A phenylalanine, flanked along its helix by a tyrosine, a proline and a pair of arginines, marks this site on the target, a PadR N-terminal domain-containing transcription regulator from Thermoprotei.

Target sequence: MRRRKFRETLVVIILSVMAQGETHGYDIIRTIERITLGNVKLSPGTLYPLLFIMRREGLIKVVKIDEAGRKKKVYCLTPKGREYLIKHIPSTIKYLKSLVNFLEDTFNILTAEQS

Starting 65-residue minibinder: GVEELYQAIKAKLEAHSHLAGSRAMLRVLIELYRKGFPSMSEAEKMENLRAAKDAFNDYLEDEQQ

Backbone model:
């Protein structure tokens, strides 16, 4: 259950990267590292099984093979993938905001300004 | 066909079992075969096997960087 929600959050983020443009797997890794301020470096061993699952579920598709150099697959969202994001981004935002709120409350307690 | 491609992909993943990504993909591939394939057309089976092959090839390429 908790592990399932964490994986769902990661899937939503990966699909969101693709929603902003076609991408290779390597560019997904770099984008996630950038948007998390260097805190999350997704390994290829974690990413590529998820891409396989997402493609199997019909959420993404290969749109071309980049012929420059390494013949990397370029991915994009399918209509089903867009529907998935529209359905799940709001709950993902709510989940993340609840964690932020909890941390802010903790910080305010620890740094009580009345002293 | 389908069975031949499945066994070829499975054998390649097993040959790279020292890699965590290969072991993860092998688990997903076996689950697809055992639980997914019974409800799929032959075309759906082939598309899923192609997706697995694509992901494994791209993983190996990035792992060598």
């Amino acid at each position: 259950m908790r592990r399932r929600k964490f994986r769902e959050t990661l899937v939503v983020i990966i699909l969101s990267v693709m929603a902003q443009g076609e991408t290779h797997g390597y560019d997904i890794i770099r984008t996630i590292e950038r948007i998390t301020l260097g805190n999350v470096k997704l390994s290829p061993g974690t990413l590529y099984p998820l891409l396989f699952i997402m493609r199997r579920e019909g959420l993404i598709k290969v749109v071309k093979i980049d012929e420059a150099g390494r013949k990397k697959k370029v991915y994009c969202l399918t209509p089903k993938g867009r529907e998935y994001l529209i359905k799940h981004i709001p709950s993902t935002i709510k989940y993340l905001k609840s964690l932020v709120n909890f941390l802010e409350d903790t910080f305010n307690i620890l740094t009580a300004e009345q002293s | 066909g389908v069975e031949e491609l499945y066994q070829a992909i499975k054998a390649k993943l097993e040959a790279h079992s020292h890699l965590a990504g290969s072991r993860a993909m092998l688990r997903v591939l076996i689950e697809l075969y055992r639980k997914g394939f019974p409800s799929m057309s032959e075309a759906e089976k082939m598309e899923n096997l192609r997706a697995a092959k694509d992901a494994f090839n791209d993983y190996l390429e990035d792992e060598q960087q």

All structures and binding outcomes here are computer predictions, not measurements. Each mutant is built on and compared with the template, the best binder so far. Mutations are always in the binder.

Do L29M and D58P improve affinity? No, predicted affinity drops sharply. Binder L29 only grazes target F52, but D58 rests against target Y48 and forms a salt bridge with K73. Proline removes that charge and probably disrupts helix 3. The mutant has no reliable pose, so its contacts are unknown.

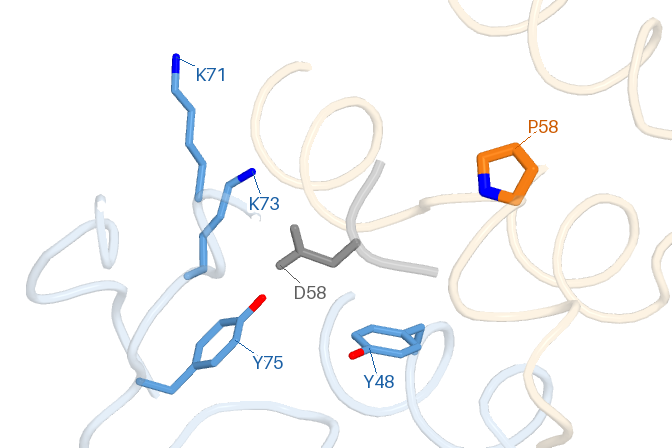
D58P overlaid on the template's pose near target Y48 and K73, with the old side chain gray, the new one orange and target residues blue. These views use one predicted model apiece and draw its polar contacts as dashes; a bond that most other predictions lack is treated as absent in the text.

Are R50K and A51E tolerated? Yes, with predicted affinity about unchanged, so the template stays. Position 50 makes no lasting contact either way. E51 gains a salt bridge to target R55 while binder E47 and D54 lose theirs, which suggests an even trade.

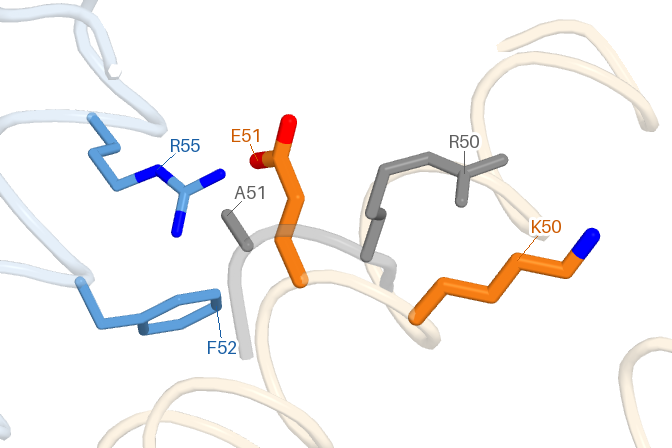
A51E and R50K, with target F52 and R55.

Do V28F and N48W compromise binding? Yes, predicted binding weakens. V28 nestles against target F52 and I53, while N48 skims target F52 and R56. The large rings may crowd this patch, though the mutant cannot be placed with confidence.

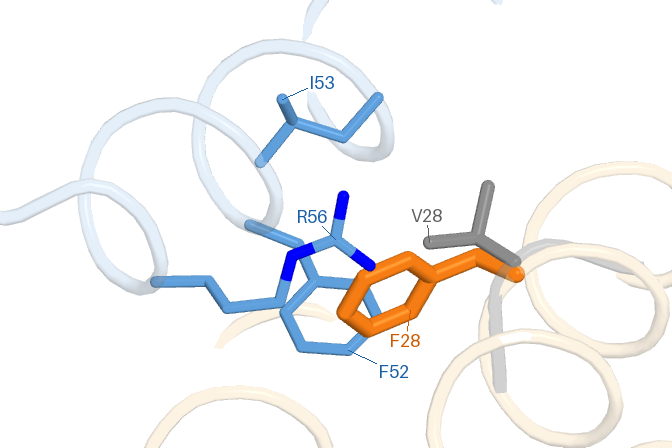
V28F overlaid on the template's pose, with target F52, I53 and R56.

Can you tell whether G21S and D62Y improve affinity? They do not: predicted affinity falls, and the pose is uncertain. Tyrosine gives up D62's salt bridge to target K72 and adds bulk beside P44 and Y48. Serine may also be cramped where G21 approaches target G45 and P49.

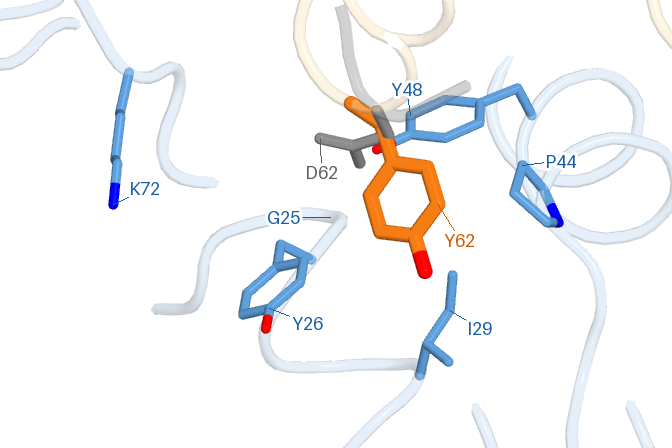
D62Y, with target P44, Y48 and K72.

Are G21F and D58V tolerated without loss of affinity? No, much predicted affinity is lost, and no dependable pose emerges. Phenylalanine may not fit where glycine sits, and valine, a poor helix former, cannot pair with target K73 as D58 does.

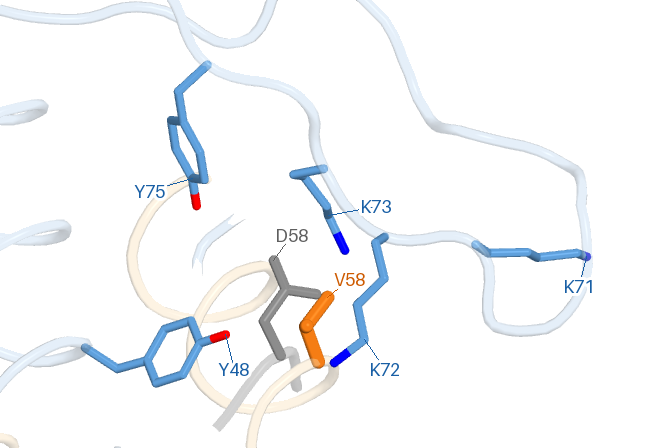
D58V overlaid on the template's pose, with target Y48, K73 and Y75.

Do E47Q and N48W compromise binding? Yes, modelled binding is weaker, with no clear placement. Glutamine lacks the charge that links E47 to target R55. Both mutants containing N48W fare worse, which casts suspicion on tryptophan without isolating it.

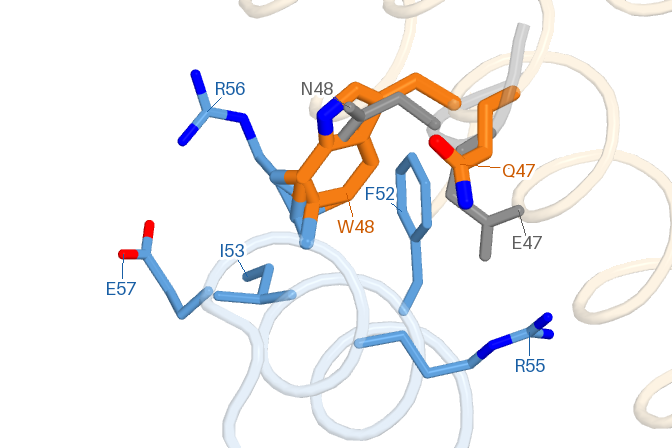
N48W and E47Q, with target F52, R55 and R56.

Do G21L and D58Q raise affinity? No, predicted affinity falls steeply and the pose is unresolved. Glutamine is polar but cannot keep the salt bridge to target K73. Leucine adds bulk near target G45 and P49, so either mutation could be responsible.

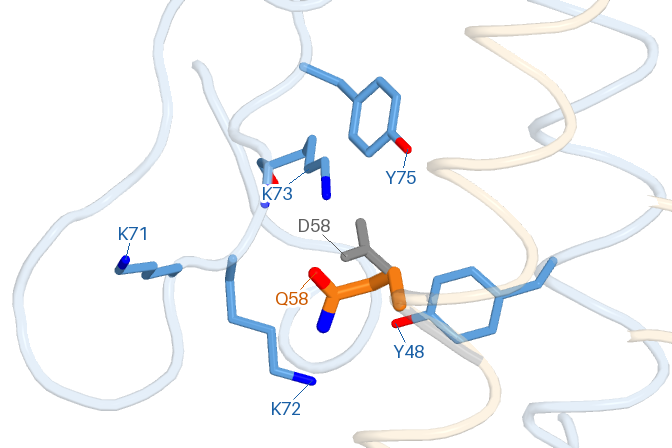
D58Q overlaid on the template's pose, with target Y48 and K73.

Does the binder tolerate V28Q and Q65G? Yes, expected affinity holds about level, and neither is carried forward. Q28 keeps valine's contacts with target F52 and I53 and adds hydrogen bonds involving P49 and R56. G65 lets go of target R70. These changes may be minor or may cancel.

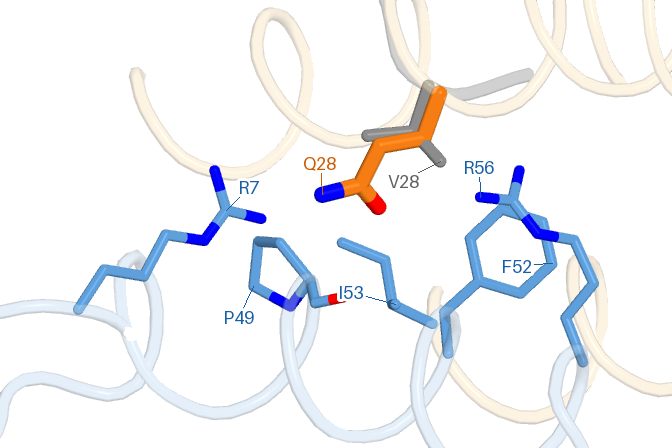
V28Q, with target P49, F52, I53 and R56.

Do A24W and Y59L compromise binding? No, predicted binding roughly matches the template, which stays. A24 touches only target P49, whereas tryptophan also reaches R7, T46 and L50. L59 keeps target G45 and Y48 but trades P44 for P49, and binder E63 picks up P44. Tryptophan's reach may offset the loss of the tyrosine ring.

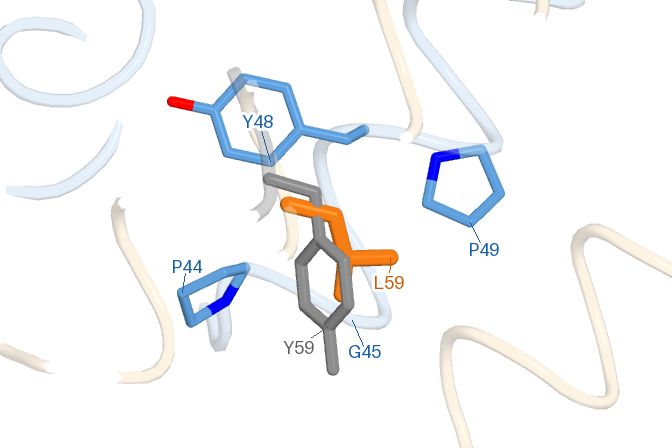
Y59L, with target P44, G45, Y48 and P49.

Do A51I and D62A improve affinity? Yes, predicted affinity improves greatly, and this mutant becomes the template. I51 covers target F52 and R55 as alanine does, but with more nonpolar surface. A62 stays against target P44 and Y48 while shedding aspartate's hydrogen bond to Y48 and salt bridge to K72. Binder M25 also gains target Y48, and E47 loses its salt bridge. Burying an acid at 62 may cost more than its bonds repay, but the mutations are not tested separately.

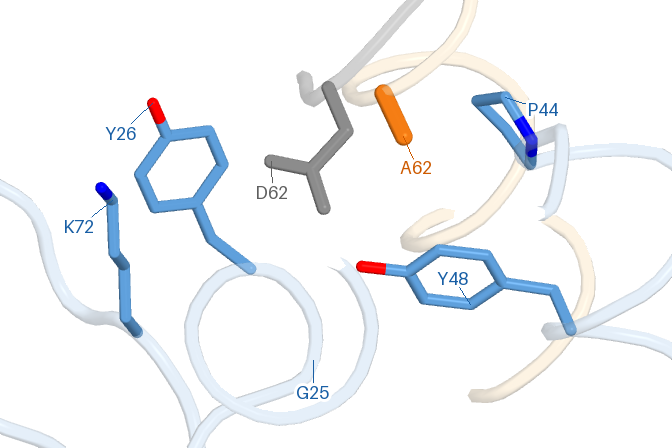
D62A, with target P44, Y48 and K72.

Are M25N and V28R tolerated? No, the predicted loss is large, with no trustworthy pose. M25 lies on target Y48 and P49, and V28 on target F52 and I53. A short amide and a positive charge probably suit this greasy surface poorly, especially with target R56 nearby.

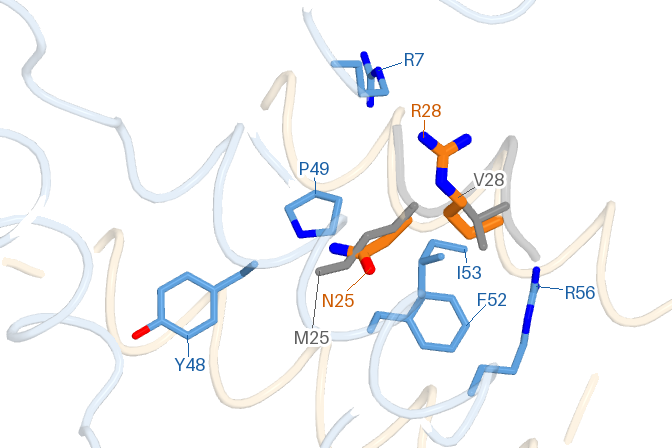
V28R and M25N, with target P49, F52, I53 and R56.

Do D54E and D58Y compromise binding? Yes, severely in the prediction, which leaves the pose unsettled. D54 pairs with target R55 and K73, and glutamate at least preserves its charge. Tyrosine replaces D58's link to K73 with a bulky ring and is the likelier cause.

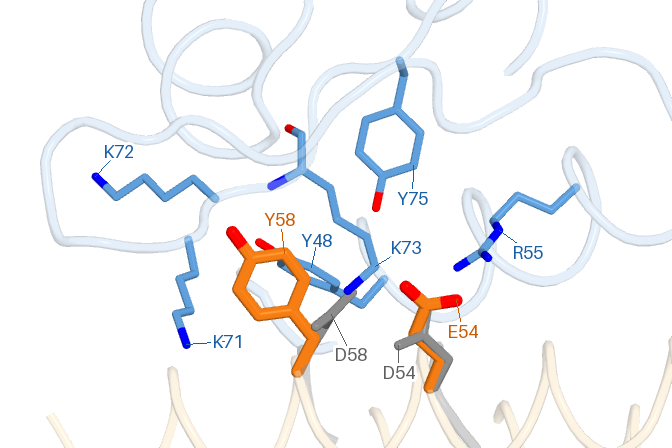
D58Y and D54E overlaid on the template's pose, with target Y48, R55 and K73.

Would you expect L32I and Y59V to improve affinity? They do not: computed affinity plunges, and placement is unreliable. L32 leans on target R56, and Y59 spans target P44, G45 and Y48. Valine is probably too short for that span, and both replacements branch near the backbone, which helices disfavor.

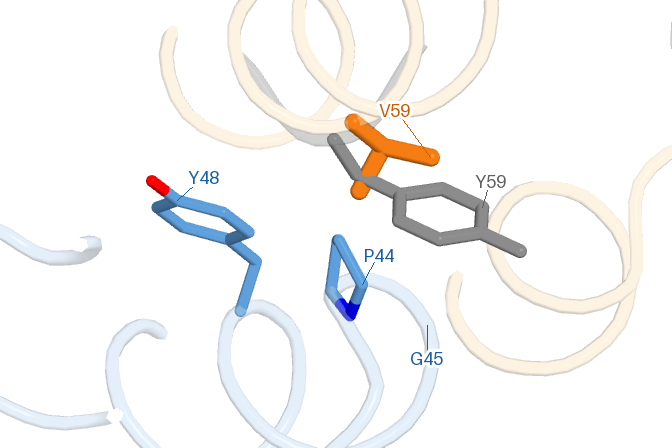
Y59V, with target P44, G45 and Y48.

Are V28L and A55I tolerated? Yes, and predicted affinity even improves, so both join the template. L28 retains target F52 and I53 and adds P49. A55 meets only target F52, while isoleucine also reaches Y48, L51 and R55. Although binder M25 loses target Y48, the larger side chains appear to fill the space around F52 better.

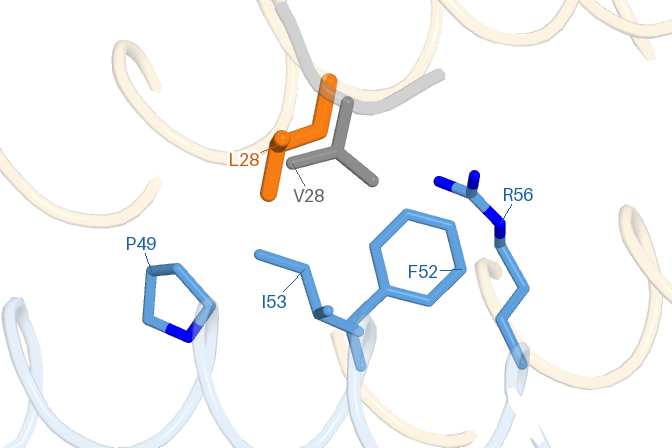
V28L, with target P49, F52 and I53.

Do I55D and A62M compromise binding? Yes, predicted binding declines. D55 forms a salt bridge with target K73 and a hydrogen bond with Y75, but abandons L51, F52 and R55. Binder I51 and A52 also lose target F52, while M62 adds target Y26. The new contacts apparently cannot replace the nonpolar packing.

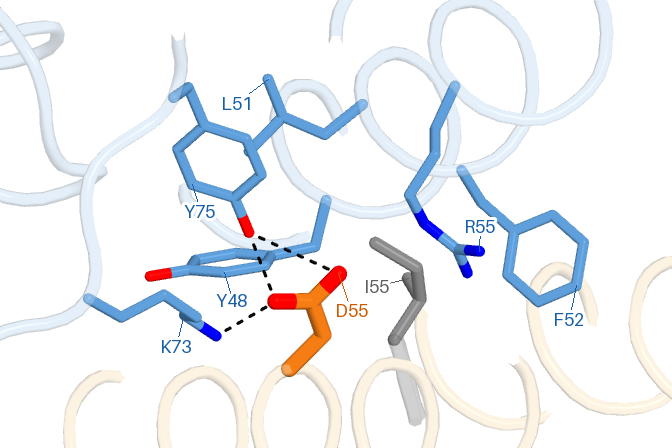
I55D, with target Y48, F52, K73 and Y75.

Do L28E and Y59L improve affinity? No, modelled affinity drops heavily, without a credible pose. Glutamate puts a charge where leucine meets target P49, F52 and I53. Y59L appears earlier without a net loss, which points toward L28E, although W24 may compensate in that earlier mutant.

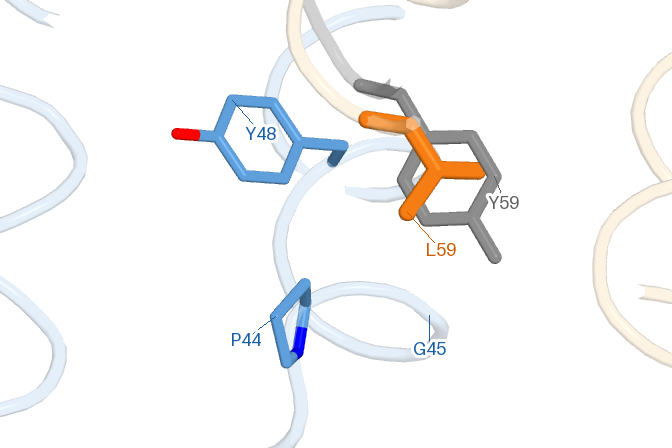
Y59L, with target P44, G45 and Y48.

Are N48F and A52N tolerated without loss of affinity? No, predicted affinity is far lower. F48 settles on target R55 and R56, and N52, like alanine, touches target F52. Binder M25 and L29 gain that ring, but I51 loses it, L28 leaves target P49, and D54 loses its bridge to R55. A polar amide pressed against F52 may be costly, though these mixed shifts do not clearly explain so large a drop.

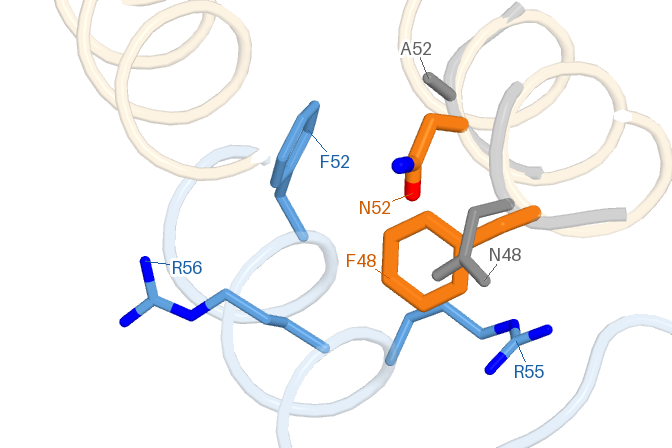
N48F and A52N, with the template overlaid on the mutant's pose beside target F52, R55 and R56.

Do E63P and Q65T compromise binding? No, predicted binding is about equal, and the template is retained. Both original residues scarcely reach the target. P63 meets target Y26, and T65 makes no persistent contact. Proline probably does little harm so near the chain's end.

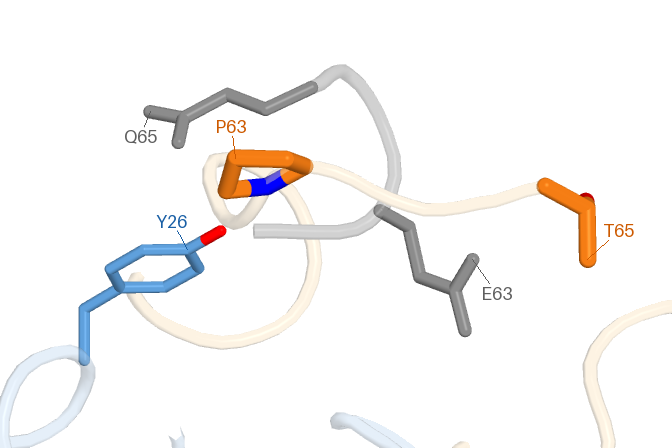
E63P and Q65T, with the template overlaid on the mutant's pose beside target Y26.

Do L32F and I51A improve affinity? Yes, predicted affinity rises, and both are kept. F32 lies against target R56 as leucine does, perhaps offering its ring to arginine's flat, charged end. A51 keeps target R55 but releases F52, which binder M25 and L29 now touch. D54 loses its bridges to target R55 and K73, and target Y48 exchanges binder I55 for M25. Repacking around F52 may help, but neither mutation can be credited alone.

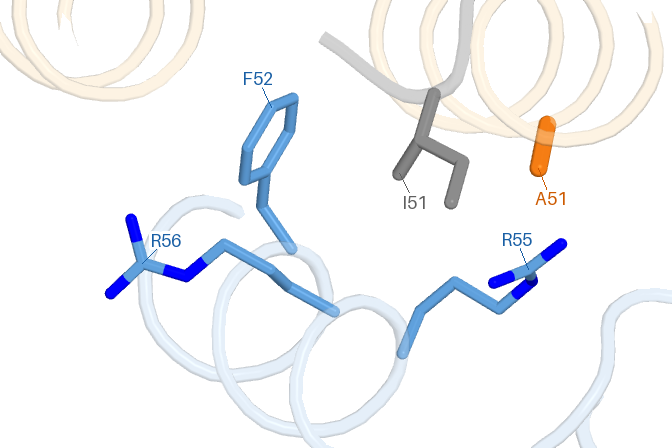
I51A, with target F52, R55 and R56.

This mutant is the best overall. It differs from the start by V28L, L32F, A55I and D62A, has a confidently modelled interface, and is predicted to bind far better.

Final sequence: GVEELYQAIKAKLEAHSHLAGSRAMLRLLIEFYRKGFPSMSEAEKMENLRAAKDIFNDYLEAEQQ

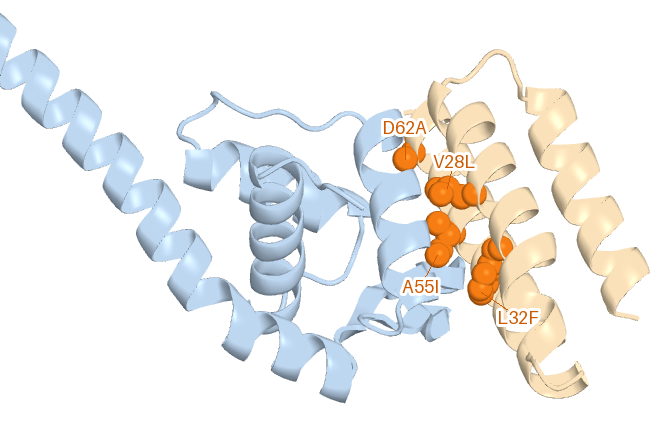
The final complex, with the target pale blue, the binder pale orange and side chains that differ from the start as orange spheres.

The predictions favor a fitted nonpolar surface around target P49, F52 and I53, supplied by binder A24, M25, L28, L29 and a small A52. Beside it, they favor isoleucine at 55 against target R55 and V62, and phenylalanine at 32 against target R56. Over target P44 and Y48, they favor tyrosine at 59 and alanine at 62. The polar residue most worth keeping appears to be binder D58, which in the final model hydrogen bonds to target Y48 and Y75 and rests against K73: every mutant replacing it fares far worse. Several other salt bridges seem dispensable.

Because the mutations come in pairs, these preferences are inferences. The predictions argue for avoiding charge or an aromatic ring at binder position 28, polar replacements at 25, 52 and 55, large rings at 48, valine at 59, and anything larger than glycine at 21.